The target is a DUF1364 domain-containing protein from Burkholderiales.

Target sequence: MTARLIGIPKPQTFRSEKLRRAVATLPCQACGRSGSTQAAHANMGKGMGIKASDALVAALCTKCHSELDQGGKMSKVARREFEAEMVLKTYVALIEAGVIGVLK

Starting nanobody, numbered sequentially along the chain: DVQLVESGGGLVQPGGSLRLSCAASGDISNMISMGWYRQAPGKQRELVATISKLGGLDYADSVKGRFTISRDNAKNTVYLQMNSLRPEDTAVYYCNALISNPNEPLRHYWGQGTLVTVSS

Modelled complex:
């Protein structure tokens, strides 16, 4: 009798420079400004030494990104809610622009 | 344009209670959070309590269990119920709204402040 052990694979953090570049072409989802958009990682999953997934990025201009990263300007709960909203808006923008889609 | 109108401050003895109110008006559809900060003489302004768009709550450690923030969405008004007041709660209390409008993202708006004095 041969028992086949199927391990549950650890989740692999998604990384894609191609996606981050596409996000950088979008308007800022917080203010609508174009031309300086960055793929800003949401802090929801960040801990000591853990890099956030590229699937959890928000299209934010440099000013809005800086404001979001500054400690003490927003409550922790409000920041995480806002980050989630910006990630969601970015996902919608990517889908509707045809940048990402469902693979066959 | 956003306006915040505070009320409810005053003089109260230690152990007493006060209820602060803050009504928001103007271009507030994109509000991220509302809440209260306070500033005692010679000290920096500090967060007291906030309530987020989705109802998430944050409190300063110094007020947990004594202060309660709540919101009436129909009136765009937040309340701070302050119980078991102590002399160290003496400060000017400022209403704050955090709003992200297209041309003014992540901007804090402030009321004029209402004085709370806790003294025997």
């Amino acid at each position: 009798m041969t028992a086949r052990l199927i391990g549950i694979p650890k989740p692999q953090t998604f990384r894609s420079e191609k996606l981050r570049r596409a996000v950088a072409t979008l308007p800022c989802q917080a203010c609508g400004r174009s031309g300086s958009t960055q793929a800003a990682h949401a802090n929801m999953g960040k801990g000591m030494g853990i890099k956030a997934s590229d699937a959890l990025v928000a299209a934010l201009c440099t000013k809005c990104h800086s404001e979001l990263d500054q400690g003490g300007k927003m409550s922790k709960v409000a920041r995480r809610e806002f980050e989630a909203e910006m990630v969601l808006k970015t996902y919608v923008a990517l889908i509707e622009a045809g940048v990402i889609g469902v693979l066959k | 344009d956003v306006q915040l109108v505070e009320s409810g401050g005053g003089l109260v003895q230690p152990g007493g209670s006060l209820r602060l109110s803050c009504a928001a008006s103007g271009d507030i559809s994109n509000m991220i959070s509302m809440g209260w900060y306070r500033q005692a003489p010679g000290k920096q302004r500090e967060l007291v309590a906030t309530i987020s768009k989705l109802g998430g709550l944050d409190y300063a450690d110094s007020v947990k269990g004594r202060f309660t923030i709540s919101r009436d969405n129909a009136k765009n008004t937040v309340y701070l119920q302050m119980n078991s007041l102590r002399p160290e709660d003496t400060a000017v209390y400022y209403c704050n709204a955090l709003i992200s409008n297209p041309n003014e993202p992540l901007r804090h708006y402030w009321g004029q402040g209402t004085l709370v004095t806790v003294s025997s």

All structures and binding outcomes described here are computed predictions rather than measurements.

## S33Y+L98F

Relative to the starting design, S33Y+L98F probably binds better. In CDR1, S33 only grazes target A78, whereas tyrosine lies against M74, S75 and A78 and hydrogen-bonds to the S75 backbone. In CDR3, F98 retains the leucine's contact with target M74. The aromatic rings plausibly bury more of this patch, although their contributions cannot be separated. This mutant becomes the parent, the design on which further mutations are made.

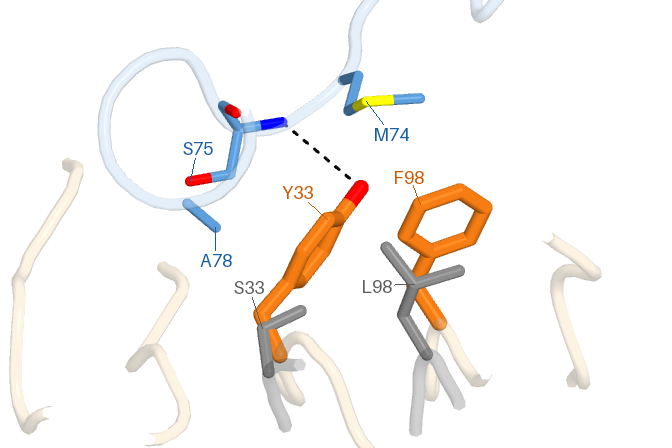
S33Y+L98F, with old side chains in gray, new ones in orange, and target M74, S75 and A78 in blue. Throughout, dashed lines are the polar contacts of just the one model drawn; the discussion ignores those that don't recur across predictions.

## T50I+L106F

The binder with T50I+L106F is predicted to be much weaker than the parent. Isoleucine at CDR2 position 50 still touches target S75 but lacks the hydroxyl that hydrogen-bonded to it. In CDR3, F106 trades target L68 for M74, while binder Y33 also loses its hold on target S75. Weaker anchoring of that serine may explain the decline, and the parent is kept.

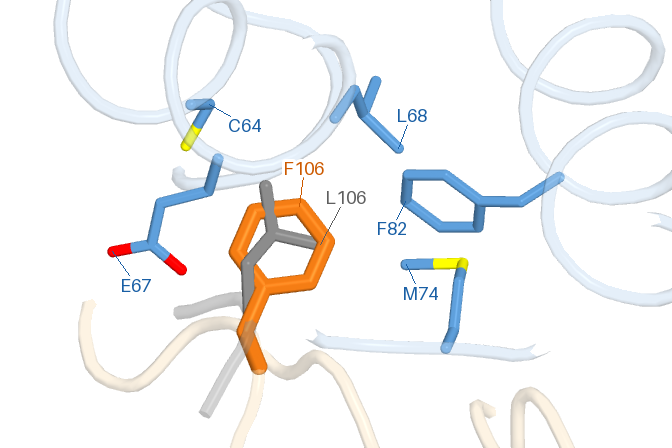
L106F beside target C64, E67, L68, M74 and F82.

## S52I+F98I+L106M

Checked in silico, S52I+F98I+L106M looks like a large downgrade. In the parent, S52 of CDR2 hydrogen-bonds to target E81, F98 meets target M74, and L106 nestles among target C64, E67, L68 and F82. The mutant cannot be placed reliably, so its contacts are unknown. Removal of the hydroxyl and reshaping of the hydrophobic side chains are both possible causes.

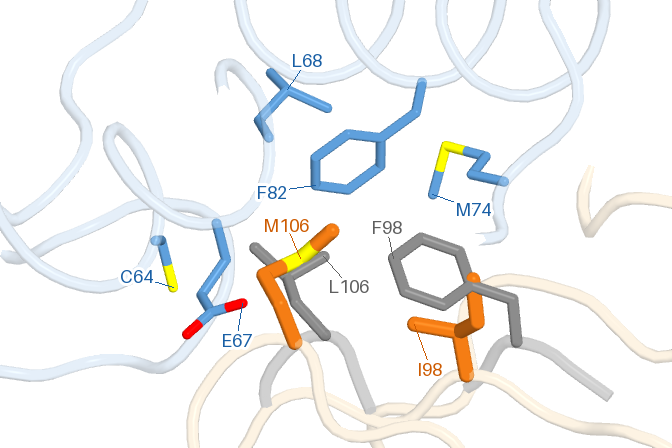
F98I+L106M near target C64, E67, L68, M74 and F82.

## Y33R+L54F

In the modelled complex, Y33R+L54F binds far less favorably than the parent. Arginine puts a flexible, charged chain where Y33 covered target M74, S75 and A78, and phenylalanine enlarges a CDR2 residue that rested on target E81. Either could disturb the fit, but no dependable binding geometry emerges to distinguish them.

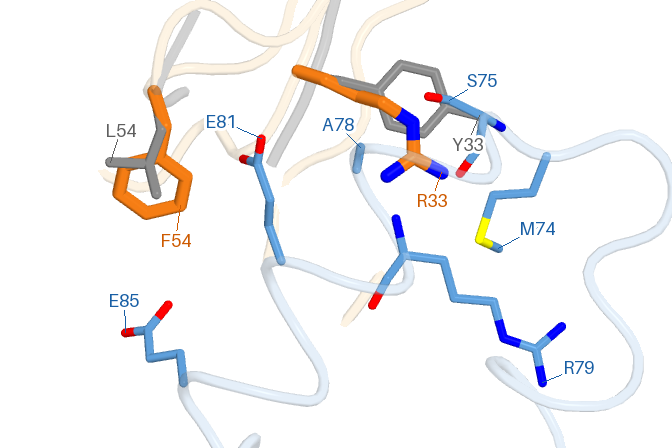
Y33R+L54F laid onto the parent's pose, near target M74, S75, A78 and E81.

## D58N+L106F

Compared with the parent, D58N+L106F probably binds much worse. D58 in CDR2 hydrogen-bonds to the backbone of target K76 and V77, whereas asparagine merely touches S75. A carboxylate suits the exposed amides at the start of a helix, so neutralizing it may be costly. However, F106 again exchanges target L68 for M74, and binder Y33 loses target S75 and A78.

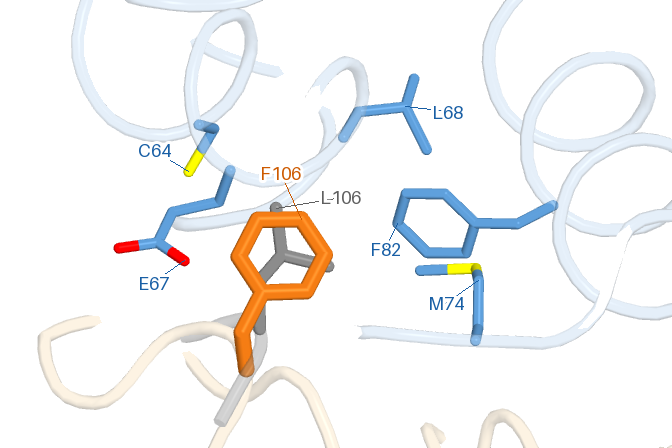
L106F among target C64, E67, L68, M74 and F82.

## L57F+L106Y

L57F+L106Y is expected to give a far weaker binder than the parent. L57 in CDR2 only brushes target V77, while L106 is surrounded by target C64, E67, L68 and F82. A bulky ring with a polar tip in that largely hydrophobic site seems the likelier problem, although the mutant's placement is too uncertain to confirm this.

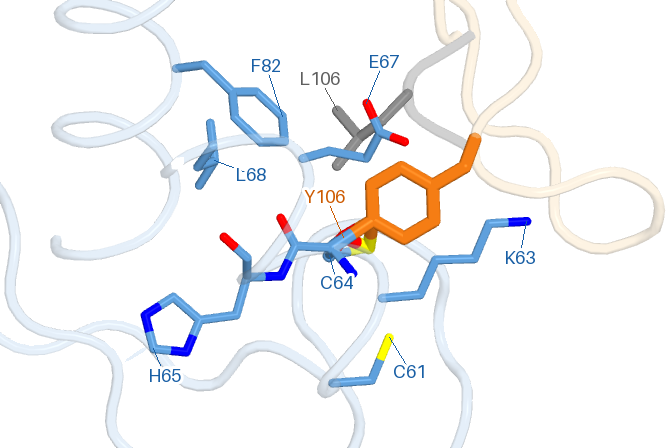
L106Y with nearby target residues, including C64, E67, L68 and F82.

## Y33L+S52A+F98G

Computationally, Y33L+S52A+F98G appears to be a major step down. It removes the aromatic rings that lay on target M74 and the hydroxyl that bonded to target E81. No trustworthy arrangement of the complex results, perhaps because packing and polar anchoring are reduced together.

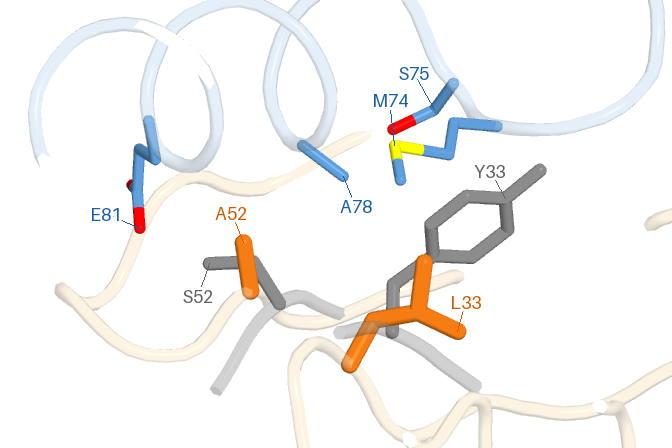
Y33L+S52A beside target M74, S75, A78 and E81.

## K53F+G56F

In simulations with the target, K53F+G56F binds much less favorably than the parent. Both CDR2 residues make only glancing contact in the parent, K53 with target E81 and G56 with V77 and E81. The mutant has no convincing docked position. Removing a positive charge near acidic residues may hurt, as may replacing a glycine whose flexibility the loop could need.

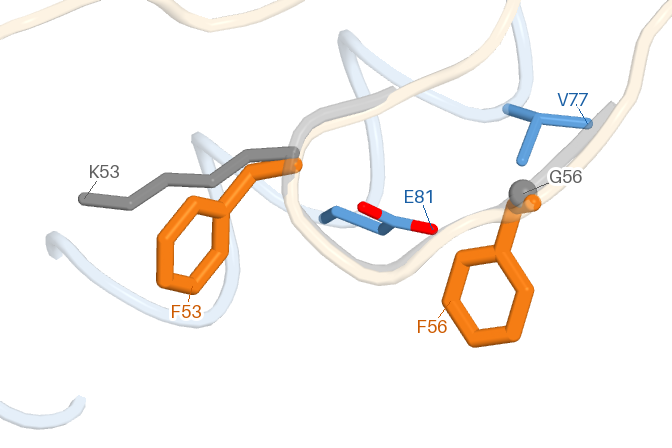
K53F+G56F laid onto the parent's pose, beside target V77 and E81.

## Y33F+L57D+F98L

Relative to the parent, Y33F+L57D+F98L probably binds far worse. F33 still covers target M74 and A78 but loses both packing and hydrogen bonding with S75, suggesting a role for the tyrosine hydroxyl. L98 keeps target M74, and D57 remains marginal to target V77. These modest contact changes only partly explain so large a decline.

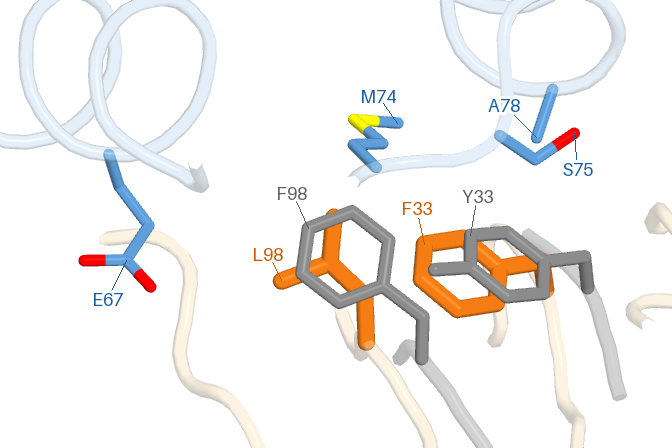
Y33F+F98L with target E67, M74, S75 and A78.

## I99V+N101R+N103Y

The binder with I99V+N101R+N103Y is predicted to be stronger than the parent. None of these CDR3 positions previously held a steady contact. Y103 now lies against target G32 and R33 and forms a backbone-to-backbone hydrogen bond with C31, while R101 only skims target C31 and V99 stays uninvolved. Nearby, binder S100 gains a hydrogen bond to the backbone of target A30. Fuller engagement of this target loop is the likely benefit, and all three mutations pass into the new parent.

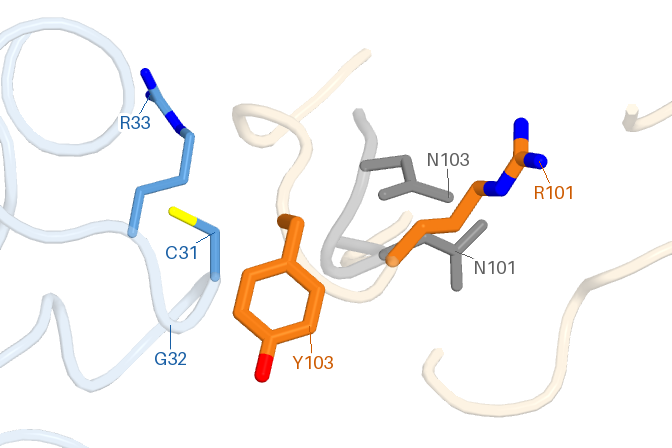
N101R+N103Y near target C31, G32 and R33, with the previous binder laid onto the new pose.

## G56W+P102M+L106I

Assessed in silico, G56W+P102M+L106I looks like a severe downgrade from the new parent. G56 and the CDR3 residue P102 hardly reach the target, whereas L106 fits among target A30, C64, E67, L68 and F82. The mutant's contacts cannot be assigned with confidence. Replacing glycine and proline may alter loop shape, and isoleucine's different branching may fit the leucine site poorly.

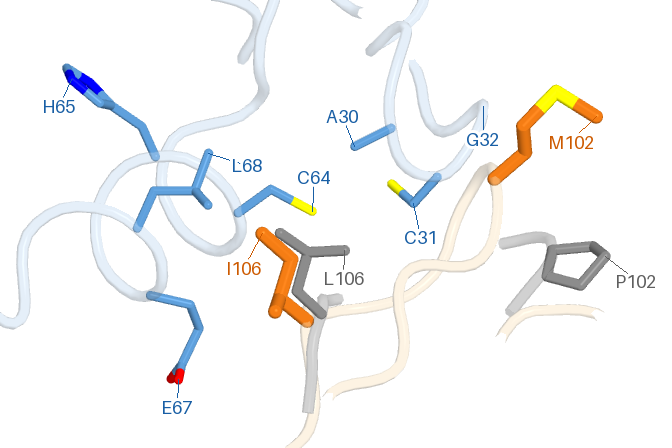
P102M+L106I laid onto the parent's pose, near target A30, C31, C64, E67 and L68.

## L57I+F98W+L106F

In the computed complex, L57I+F98W+L106F binds less favorably than the parent. W98 keeps target M74 but leaves E67 and L68 for A78, R79 and F82, and F106 gains target M74 while losing A30. I57 remains peripheral. Binder Y33 loses target M74 and binder S100 loses its bond to target A30, suggesting that the larger rings displace useful interactions.

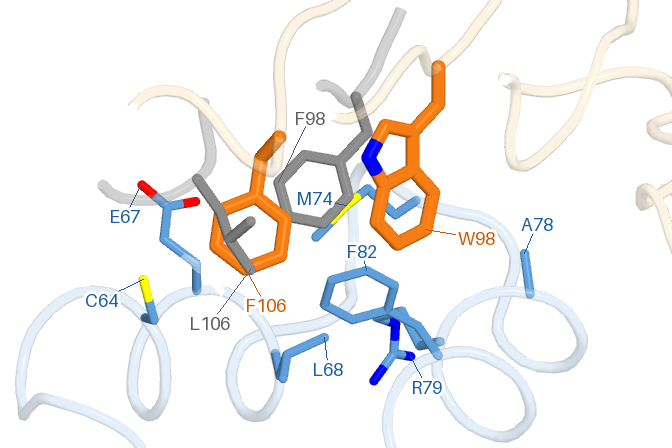
F98W+L106F among target residues including E67, L68, M74, A78 and F82.

## G56Y+P102F

Against the parent, G56Y+P102F probably binds much worse. Like the residues they replace, Y56 scarcely meets target V77 and E81, and F102 scarcely meets target C31. Meanwhile, binder D58 loses its hydrogen bonds to the backbone of target K76 and V77. The cost therefore seems indirect, possibly arising from altered loop conformation.

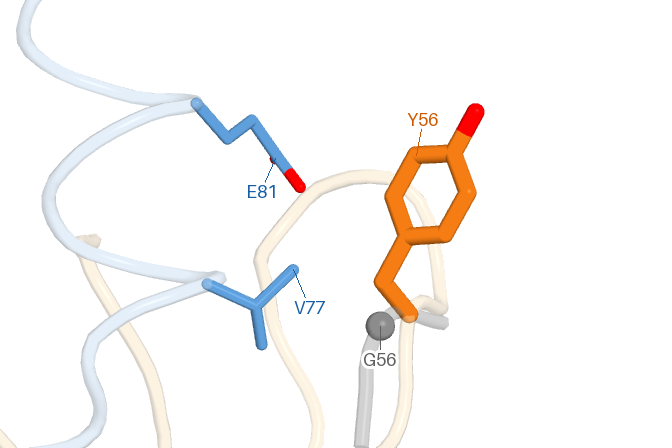
G56Y beside target V77 and E81.

## Y33A+F98L+Y103G

Y33A+F98L+Y103G gives a weaker predicted binder than the parent. A33 retains only a faint contact with target A78, and L98 keeps target M74 but loses E67 and L68. G103 preserves the backbone bond to target C31, which thus needs no side chain, but gives up packing on G32 and R33. Reduced burial probably contributes, as may the lost salt bridge between binder K53 and target E85.

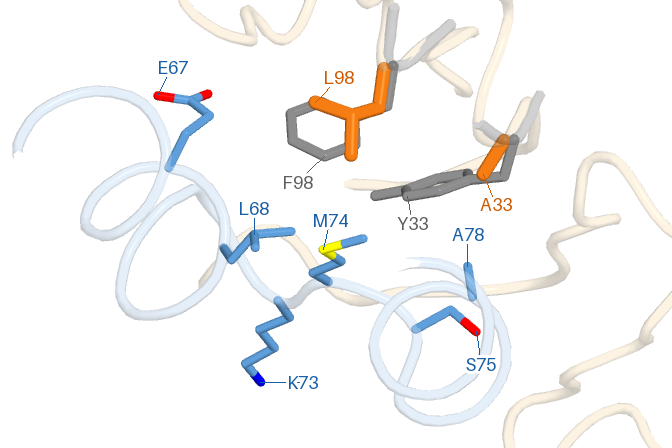
Y33A+F98L near target E67, L68, M74, S75 and A78.

## S52A+S100P+E104W

Evaluated in silico, S52A+S100P+E104W looks like a downgrade. A52 still touches target A78 but cannot hydrogen-bond to E81. In CDR3, P100 exchanges the bond to the target A30 backbone for packing on F82, and W104 stays as marginal to target C31 and R33 as the glutamate was. Binder K53 and L54 gain backbone bonds to target E81, apparently without making up for the losses.

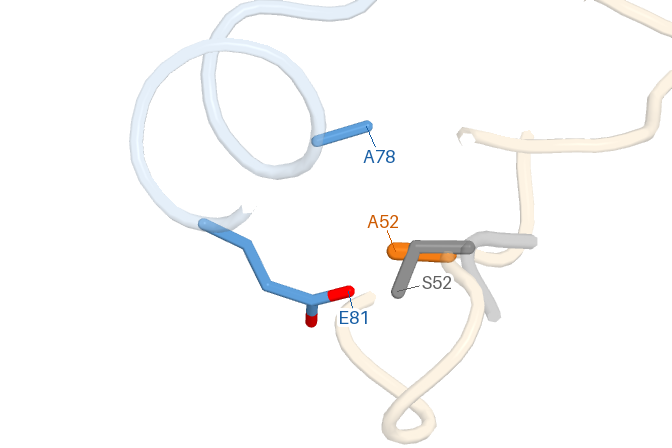
S52A beside target A78 and E81.

## Y33I+T50H+G56I

When modelled with the target, Y33I+T50H+G56I binds far less favorably than the parent. I33 keeps target M74 but loses S75 and A78. H50 preserves the hydrogen bond to target S75 and I56 now rests on target V77, yet binder D58 loses its bond to the target K76 backbone, and framework L47 parts from target S75. Added bulk in CDR2 may unsettle the surrounding fit.

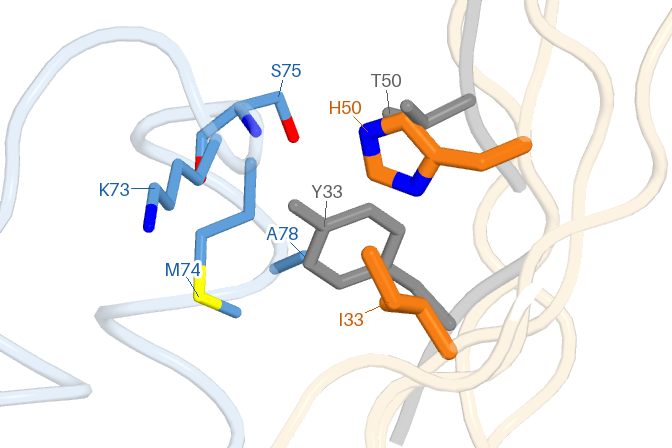
Y33I+T50H with target K73, M74, S75 and A78.

## Y33V+T50Y+D58T

Relative to the parent, Y33V+T50Y+D58T probably binds far worse. The original side chains all converge on target S75, with T50 and D58 hydrogen-bonding to it. No reliable complex is obtained, plausibly because this cluster cannot absorb simultaneous changes in size and charge.

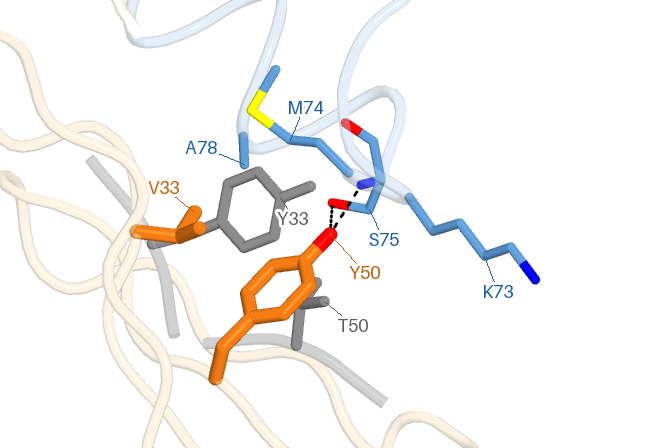
Y33V+T50Y near target K73, M74, S75 and A78.

## K53R+P105Q

The binder with K53R+P105Q is expected to be weaker than the parent. Arginine retains the lysine's salt bridge to target E85, and Q105 in CDR3 touches target K63 as proline did. The contacts do not explain the result, though losing proline may loosen the loop.

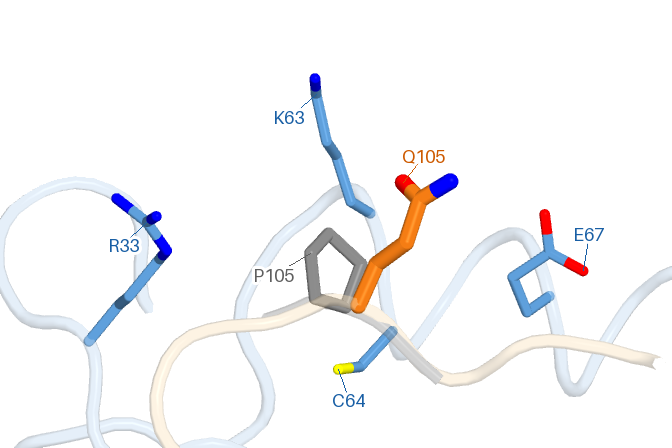
P105Q beside target R33, K63, C64 and E67.

## What the target favors

The best design is S33Y+L98F+I99V+N101R+N103Y, which has a confidently modelled interface and is predicted to bind far better than the starting nanobody.

Final sequence: DVQLVESGGGLVQPGGSLRLSCAASGDISNMIYMGWYRQAPGKQRELVATISKLGGLDYADSVKGRFTISRDNAKNTVYLQMNSLRPEDTAVYYCNAFVSRPYEPLRHYWGQGTLVTVSS

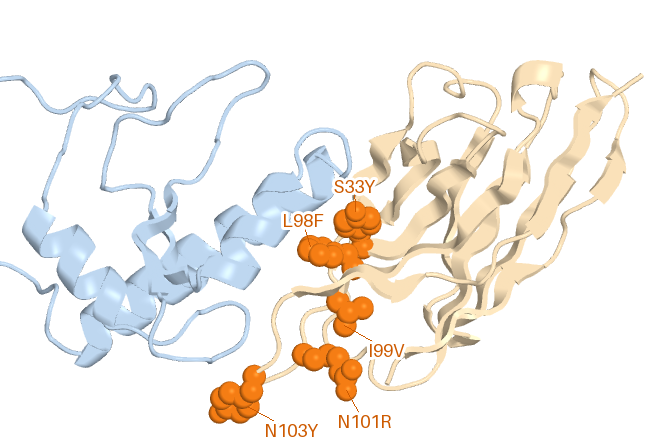
The final complex, with the target in pale blue, the binder in pale orange, and side chains that differ from the start as orange spheres.

The predictions favor a binder that combines aromatic packing with compact polar anchors. Binder Y33 and F98 share target M74, with the tyrosine reaching S75 and A78 and the phenylalanine reaching E67 and L68. Leucine at binder position 106 suits the site around target C64, L68 and F82, while binder Y103 and S100 engage the target loop from A30 to R33. In CDR2, the preferred residues are small hydroxyl-bearing ones at 50 and 52 for target S75 and E81, aspartate at 58 for the backbone of target K76 and V77, and lysine at 53 opposite target E85.

The predictions disfavor mutants that put bulk at binder G56, replace L106 or the CDR3 prolines, shrink or enlarge F98, substitute Y33, or remove the hydrogen-bonding groups around target S75 and E81. Because every mutant combines several mutations, these preferences are inferred from patterns across the series and are not established for any position alone.